The target is a restriction endonuclease from Bacteroidia.

Target sequence: MGKNQLMGEEDLHYLGIKVVYKDLIDRGYEVLNVRKEMDIDPQILARYNGELLFIVVRTATYPNMGVLTPRVAARVKHHAAKHKAICYFASVGIANADGETDEEMGKPVVNGEYYINYKGLLPFPH

Starting nanobody, numbered sequentially along the chain: QVQLQESGGGLVQPGGSLRLSCAASGFTIRNYVMSWVRQAPGEGREWVSDIIVAVGVTFYADSVKGRFTIARDNVKNTLYLLMDSLKSDDTAVYYCARQNLSSKVLRKVSYDHWGQGTQVTVSS

Modelled complex:
């Protein structure tokens, strides 16, 4: 076996974005742009049924899920209003599929096997 | 039927460059996340790079960042890996693969189609 490093924040972010992207494509969304940078929101710009969507993606390790903070939500809602876009949040959880305990499941590794918890787009608060 | 065919491997000296190609048929790469994955003798598979083909957004393993470039040509339905500053540690069979990322509860990251691979050997 090669050496496996624990997934850092950037690794989790990228995986979450790819998961959400694939789900959107499978559901017939048109993805217009993706931003992978940790400090840029939204991550995904999409169109569906004639509506422009700003999608914020956040990813965490098991047993936690990605969290949308009020500050990010407010900033993205402000930008979305200028473009007449609808805001959605995608919350992703990643577990180490090779873990046998809750602690081990919370430690996914780069190039490992994962269980992915993602239940689709959520509306922004309010 | 879905097929992926790699080419462009070979023997190079350290510091050299190669361009790998992956011709796809039976599906349109534009609709997928496409990957390069490599396997050195006696080792497990190591992810190298991804691209979200439709929008051109790329991802790289730390071991190749700054040296390798993933690219695509949507018209030719072809994926590329441009490898610069090659090292002996880059010696491996390089595979082109299509990701199968499920969106449902509890899914594994997987690849549902693989090419047959192209050998890259870096030796002095």
């Amino acid at each position: 076996m090669g050496k496996n490093q624990l997934m850092g924040e950037e690794d989790l972010h990228y995986l979450g974005i790819k998961v959400v992207y694939k789900d959107l494509i499978d559901r017939g969304y048109e993805v217009l742009n993706v931003r992978k940078e940790m400090d840029i929101d939204p991550q995904i710009l999409a169109r569906y049924n004639g509506e422009l969507l700003f999608i914020v993606v956040r990813t965490a390790t098991y047993p936690n899920m990605g969290v949308l903070t009020p500050r990010v939500a407010a900033r993205v809602k402000h930008h979305a209003a200028k473009h007449k876009a609808i805001c959605y949040f995608a919350s992703v959880g990643i577990a180490n599929a090779d873990g046998e305990t809750d602690e081990e499941m919370g430690k996914p590794v780069v190039n490992g096997e994962y269980y992915i918890n993602y239940k689709g787009l959520l509306p922004f608060p309010h | 039927q879905v097929q992926l065919q790699e080419s462009g491997g070979g023997l190079v000296q350290p510091g050299g460059s190669l361009r790998l190609s992956c011709a796809a048929s039976g599906f349109t790469i534009r609709n997928y996340v496409m990957s390069w994955v490599r396997q050195a003798p006696g080792e497990g598979r190591e992810w190298v790079s991804d691209i979200i083909v439709a929008v051109g957004v790329t991802f790289y393993a730390d071991s190749v960042k700054g040296r390798f470039t993933i690219a695509r040509d949507n018209v030719k339905n072809t994926l590329y890996l441009l490898m610069d500053s090659l090292k002996s540690d880059d010696t491996a069979v390089y595979y082109c693969a299509r990701q199968n990322l499920s969106s449902k509860v509890l899914r594994k990251v997987s690849y549902d189609h693989w090419g047959q691979g192209t050998q890259v050997t870096v030796s002095s």

All structures and outcomes here come from computation, and none was measured in an experiment.

## Step 1: K108V

From what the model says, K108V likely diminishes binding. Lys108, in the binder's CDR3 loop, rests against the target's Glu113. With the shorter, uncharged valine there, the model cannot place the binder reliably, so there are no new contacts to inspect. The starting design remains the parent, the best design so far and the one on which the next swap is made.

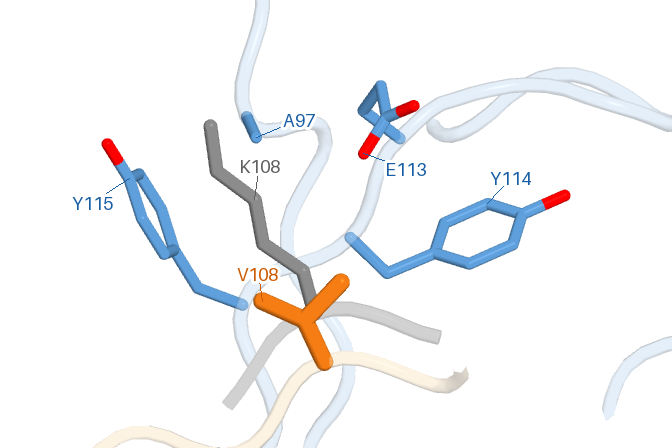
K108V beside the target's Glu113, Tyr114 and Tyr115, with the old side chain in gray, the new one in orange and target residues in blue. Dashes in these pictures mark polar contacts in a single prediction; only those that persist from model to model count as bonds in the text.

## Step 2: V57F

The computed result for V57F is much weaker binding. Val57 in CDR2 sits against the target's Val34 and Lys36, and the phenylalanine variant yields no dependable complex. A spot that suits a small branched side chain may have no room for a ring. Valine stays.

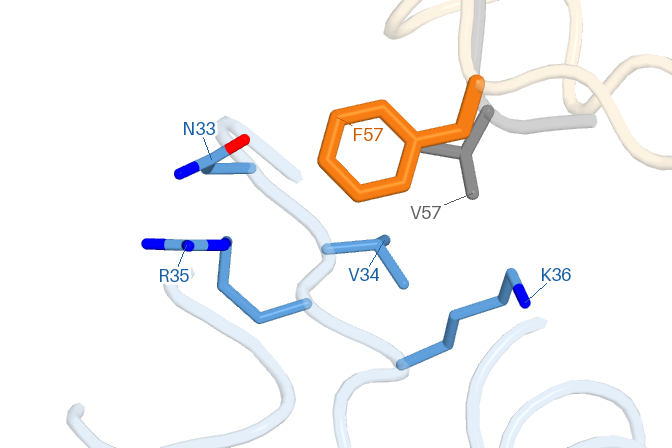
V57F with target residues Asn33 through Lys36.

## Step 3: R30W and A54N

If the binder takes on R30W and A54N, its complex is predicted to form more readily. Position 30 in CDR1 only grazes the target's Tyr21, whether it holds arginine or tryptophan. In CDR2, Ala54 hardly reaches that same tyrosine, but Asn54 lies against it and makes a hydrogen bond. The binder's Val55 also gains contact with the target's Asn33.

The new hydrogen bond is a plausible explanation, but the swaps arrive together, so neither can claim the credit. Both go into the new parent.

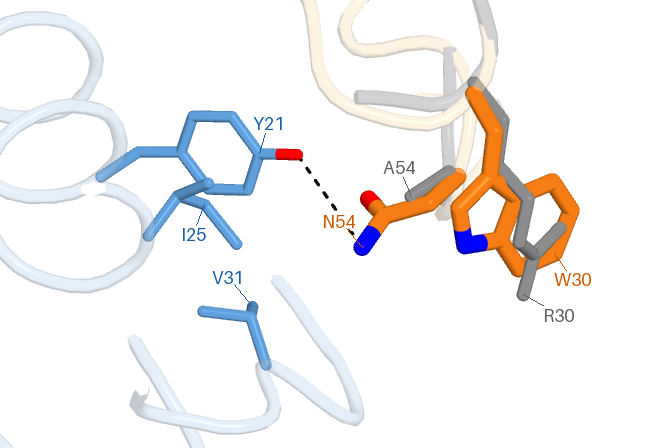
R30W and A54N with the target's Tyr21, Ile25 and Val31.

## Step 4: T58E

Once T58E is in the sequence, predicted affinity is essentially unchanged. This CDR2 residue hydrogen-bonds to the target's Lys36 through its backbone, which glutamate can do as well as threonine. A salt bridge appears between the binder's Lys65 and the target's Glu10 without evident benefit, and the parent keeps Thr58.

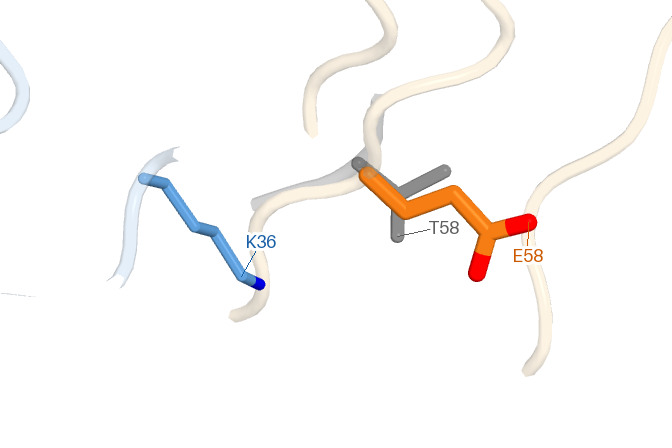
T58E next to the target's Lys36.

## Step 5: S103A

Set against the parent, S103A matches it in modelled binding. Ser103 in CDR3 touches the target's Asp23, and alanine keeps that contact while also reaching the target's Tyr118. Elsewhere, the binder's Val55 slips off the target's Asn33. The serine hydroxyl seems dispensable, but the swap is not carried forward.

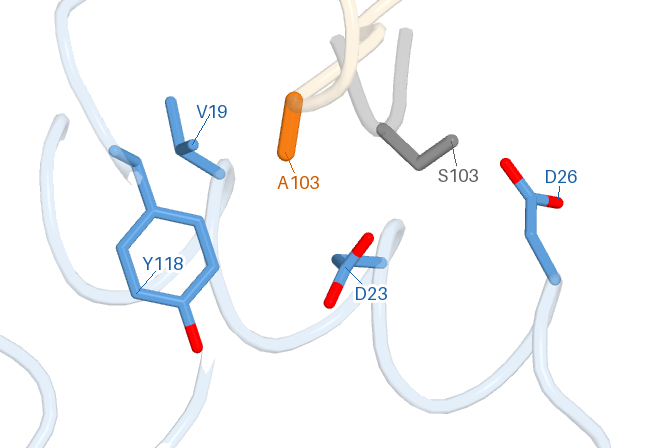
S103A with the target's Val19, Asp23, Asp26 and Tyr118.

## Step 6: S103H

In the predictions, S103H appears to be neutral. Histidine leans on the target's Asp23 as serine does, while the binder's Val57 loses touch with the target's Lys36. The larger side chain finds no additional partner, and the parent is unchanged.

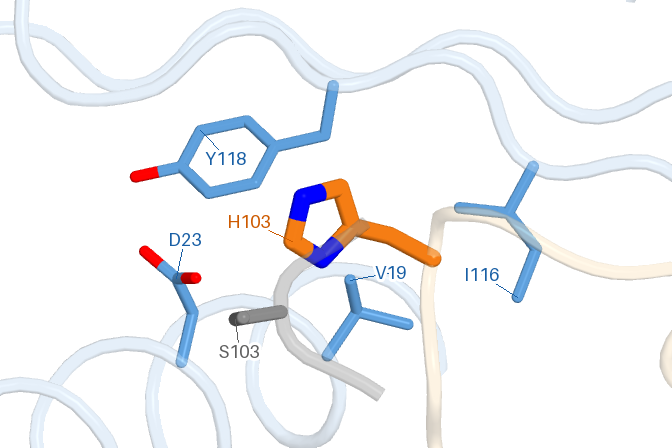
S103H, with the old binder laid onto the new pose, near the target's Val19, Asp23, Ile116 and Tyr118.

## Step 7: L101D

The model suggests that L101D weakens binding. Leu101 in CDR3 lies against the target's Lys18 and Lys22. Two lysines might seem to invite an acid, but their long hydrocarbon stems also make a good surface for leucine.

Aspartate keeps only the Lys22 contact, forms no salt bridge and sits close to the target's Asp26. Lost packing and repulsion between like charges probably both count against it. The binder's Lys65 again pairs with the target's Glu10, but the swap is dropped.

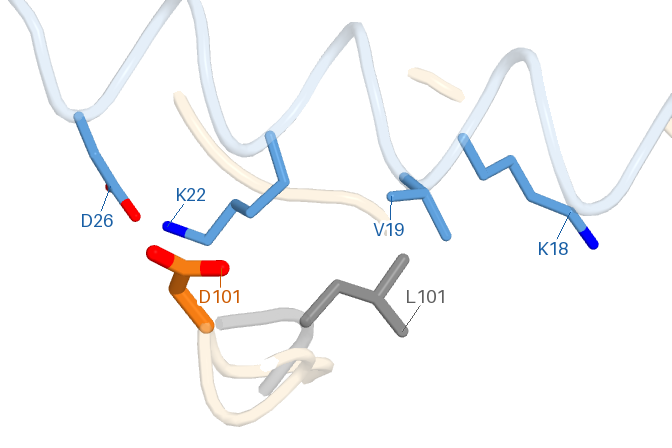
L101D among the target's Lys18, Val19, Lys22 and Asp26.

## Step 8: N54D

Computed binding is about the same with N54D. Aspartate is close to asparagine in shape, and it keeps both the hydrogen bond and the packing with the target's Tyr21, so the added charge seems to matter little. The binder gains the Lys65 bridge to the target's Glu10 and loses the Val55 contact with the target's Asn33. Asn54 stays.

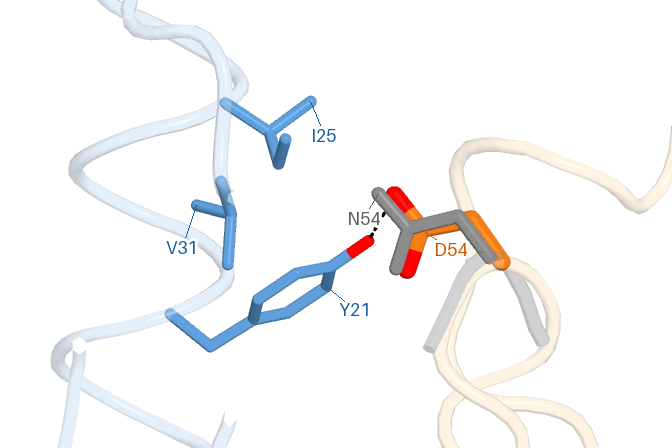
N54D with the target's Tyr21, Ile25 and Val31.

## Step 9: V109S

With V109S, the complex is expected to form far more readily. Val109 in CDR3 rests on the target's Tyr114, whereas Ser109 uses its backbone to hydrogen-bond to the target's Glu113.

The effects spread. Two binder framework residues gain contacts with the target's Asn111, Arg45 by a backbone hydrogen bond and Trp47 by packing. The binder's Leu101 trades the target's Lys22 for Leu15, and its Ser103 leaves the target's Asp23. Since the new bond at 109 comes from the backbone, serine may help mainly by letting the loop settle differently than the bulkier valine allows. This design becomes the parent.

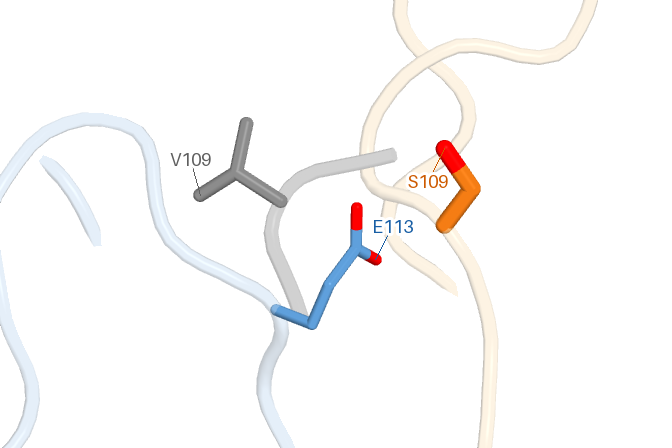
V109S, with the old binder laid onto the new pose, beside the target's Glu113.

## Step 10: K108V

Once K108V is in this parent, predicted affinity is higher. Here Lys108 only brushes the target's Glu113 and Tyr114. Val108 nestles against the target's Tyr114 and Ile116 and makes a backbone-to-backbone hydrogen bond with Tyr114. Valine favors an extended backbone, which plausibly suits pairing with this target strand.

The binder's Asp50 also gains packing and a hydrogen bond with the target's Tyr14, and its Val55 moves from the target's Asn33 to Leu32. The two framework contacts gained in step 9 are lost.

The same swap was unfavorable in step 1. Three residues have changed since then, and the neighboring Ser109 is the likeliest reason for the reversal, though no variant tests that alone. Val108 is carried forward.

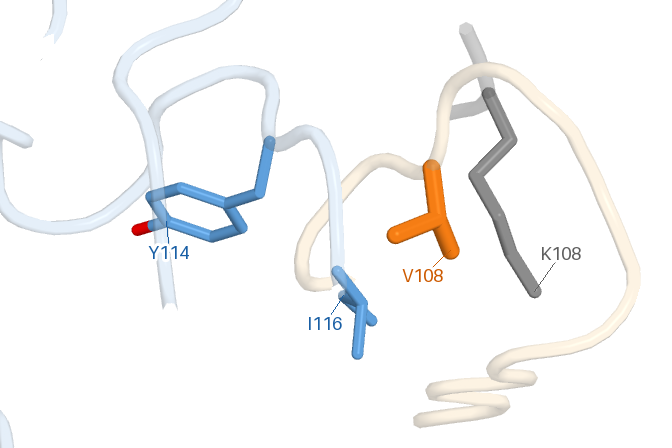
K108V with the target's Tyr114 and Ile116.

## Step 11: D50L and S103Y

The pair D50L and S103Y falls far short of the parent in modelled binding. In the parent, Asp50 in CDR2 forms a salt bridge with the target's Lys18 and a hydrogen bond with its Tyr14, while the binder's Ser103 touches the target's Tyr118.

The variant has no trustworthy bound structure. Leucine cannot make either polar interaction, and tyrosine may be too large for position 103, but the two effects cannot be separated. Neither swap is kept.

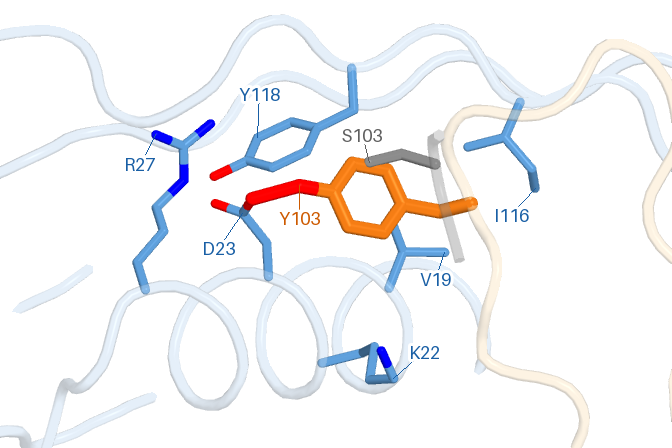
S103Y with target residues including Lys22, Asp23, Arg27 and Tyr118.

## Step 12: L101V

Going by the calculations, L101V appears to make little difference. The binder's Leu101 now contacts Leu15, Lys18 and Val19 on a target helix. Valine keeps the two hydrophobic partners and gives up Lys18. The salt bridge from the binder's Asp50 to that lysine disappears too, which cautions against blaming step 11 on that bridge alone. The parent retains leucine.

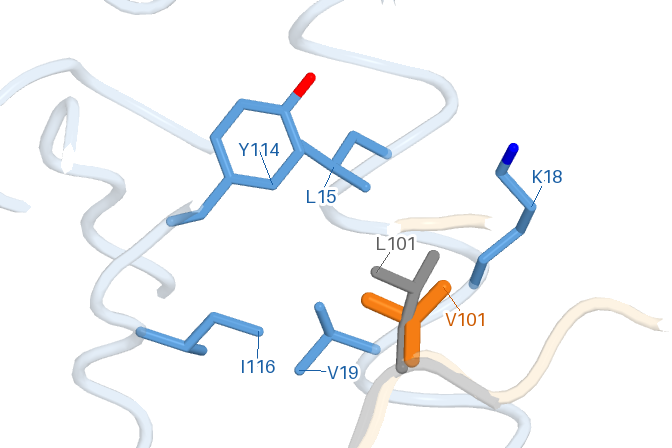
L101V with target residues including Leu15, Lys18 and Val19.

## Step 13: S103I

According to the model, S103I likely has no effect on binding. Isoleucine meets the target's Tyr118 just as serine does, and its extra hydrophobic bulk picks up nothing else. Ser103 stays.

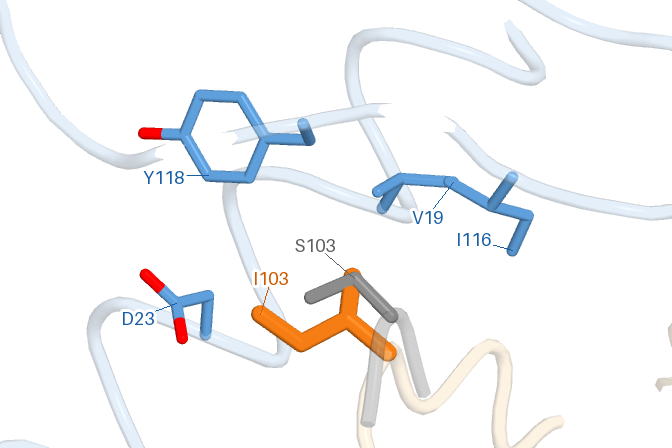
S103I near the target's Val19, Asp23, Ile116 and Tyr118.

## Step 14: L101F

For L101F, computed binding is essentially unaltered. Phenylalanine keeps leucine's contacts with the target's Leu15, Lys18 and Val19 and extends to its Tyr114. The binder's Ser110 gains packing with the target's Asn111 and hydrogen bonds to the backbone of its Gly112.

The binder's Val108, however, loses its packing against that same Tyr114, so the gains and the loss may cancel. The swap is not adopted.

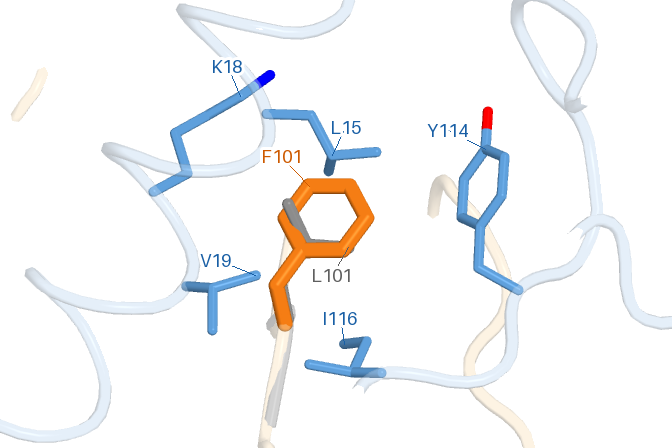
L101F among the target's Leu15, Lys18, Val19, Tyr114 and Ile116.

## Step 15: V108G

If the binder undergoes V108G, the complex is predicted to form less readily. Glycine loses valine's packing against the target's Tyr114 and Ile116, along with the backbone hydrogen bond, and only skims the target's Glu113.

Other changes from step 10 unwind as well. The binder's Asp50 leaves the target's Tyr14, its Val55 shifts from the target's Leu32 to Val34, and the framework contacts with the target's Asn111 return. This suggests that the valine side chain helps hold the loop against the strand, which flexible glycine cannot do. Val108 stays.

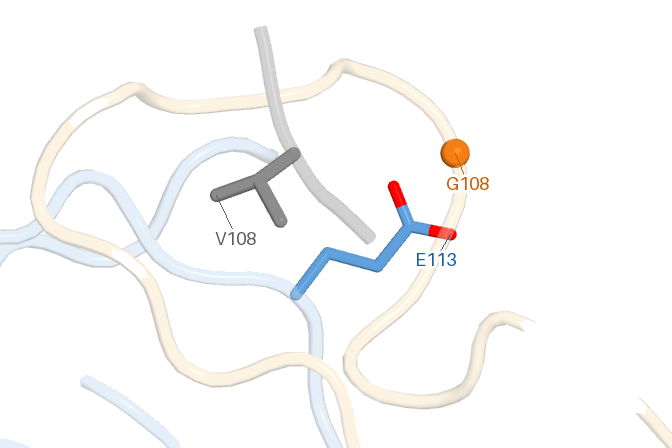
V108G, with the old binder laid onto the new pose, beside the target's Glu113.

## Step 16: K104R

With K104R in place, expected affinity is about the same. Lys104 in CDR3 sits near the target's Arg27, another positive charge. Arginine adds a salt bridge to the target's Asp23 but remains close to Arg27, which may limit what the bridge is worth. The parent keeps lysine.

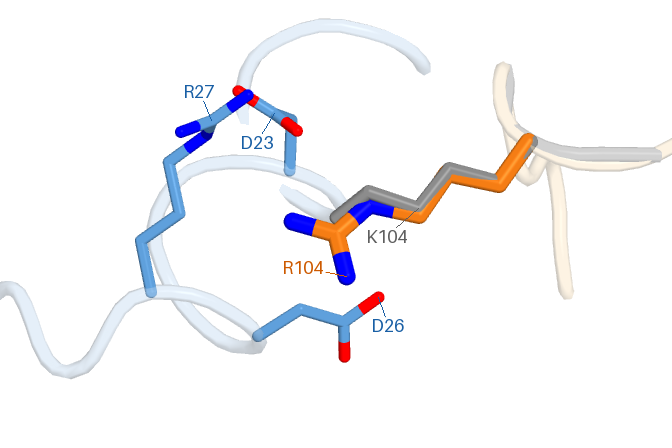
K104R with the target's Asp23, Asp26 and Arg27.

## Step 17: S103A

On the current parent, S103A comes out level in predicted binding. Alanine preserves serine's contact with the target's Tyr118, and the binder's Ser102 gains one with the target's Lys22. As in step 5, the hydroxyl seems to add little, and the swap is left out.

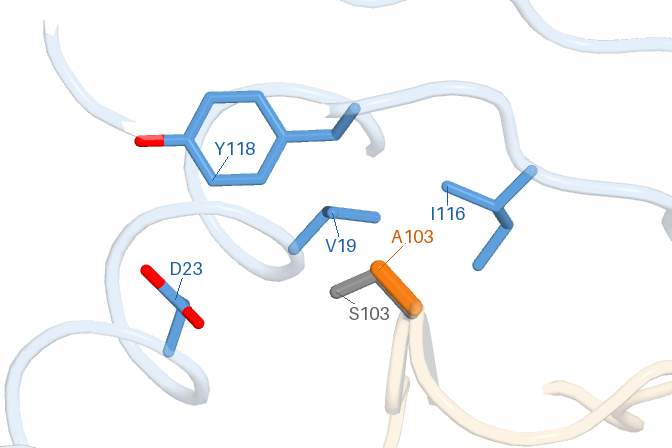
S103A near the target's Val19, Asp23, Ile116 and Tyr118.

## What this target wants from a binder

The best design in the series is the one from step 10. It carries R30W, A54N, K108V and V109S, and it is predicted to bind far better than the start, with a confidently modelled interface.

Final sequence: QVQLQESGGGLVQPGGSLRLSCAASGFTIWNYVMSWVRQAPGEGREWVSDIIVNVGVTFYADSVKGRFTIARDNVKNTLYLLMDSLKSDDTAVYYCARQNLSSKVLRVSSYDHWGQGTQVTVSS

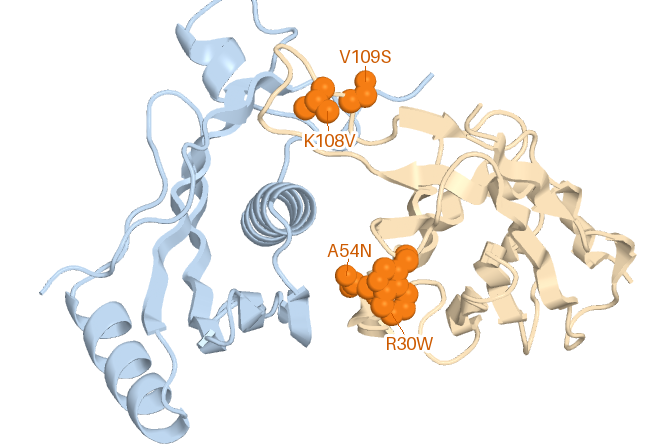
The whole final complex, with the target in pale blue, the binder in pale orange and the side chains that differ from the start as orange spheres.

Above all, the predictions favor a CDR3 that fits along the target's stretch from Glu113 to Ile116. That means a small, polar serine at binder position 109 and, in that setting, a hydrophobic valine at 108. Beside them in the final model, the binder's Leu106 rests on the target's Tyr115, and its Arg107 forms salt bridges with the target's Asp98 and Glu113, although neither position was varied.

Against the target's helical Leu15 and Val19, the predictions favor a hydrophobic residue at binder position 101, where leucine, valine and phenylalanine do about equally well. At binder position 54, either asparagine or aspartate supplies a hydrogen bond to the target's Tyr21. The binder's Asp50, facing the target's Tyr14 and Lys18, looks worth keeping, though it was only replaced as part of a pair. Binder position 103 accepts serine, alanine, histidine or isoleucine, and the swaps at 58 and 104 change little.

The changes to avoid in the binder, by these predictions, are phenylalanine at 57, aspartate at 101, glycine at 108 and the combination of D50L with S103Y. Extra salt bridges bring no clear predicted gain in this series, while the fit of CDR3 against the target's strand appears to matter most.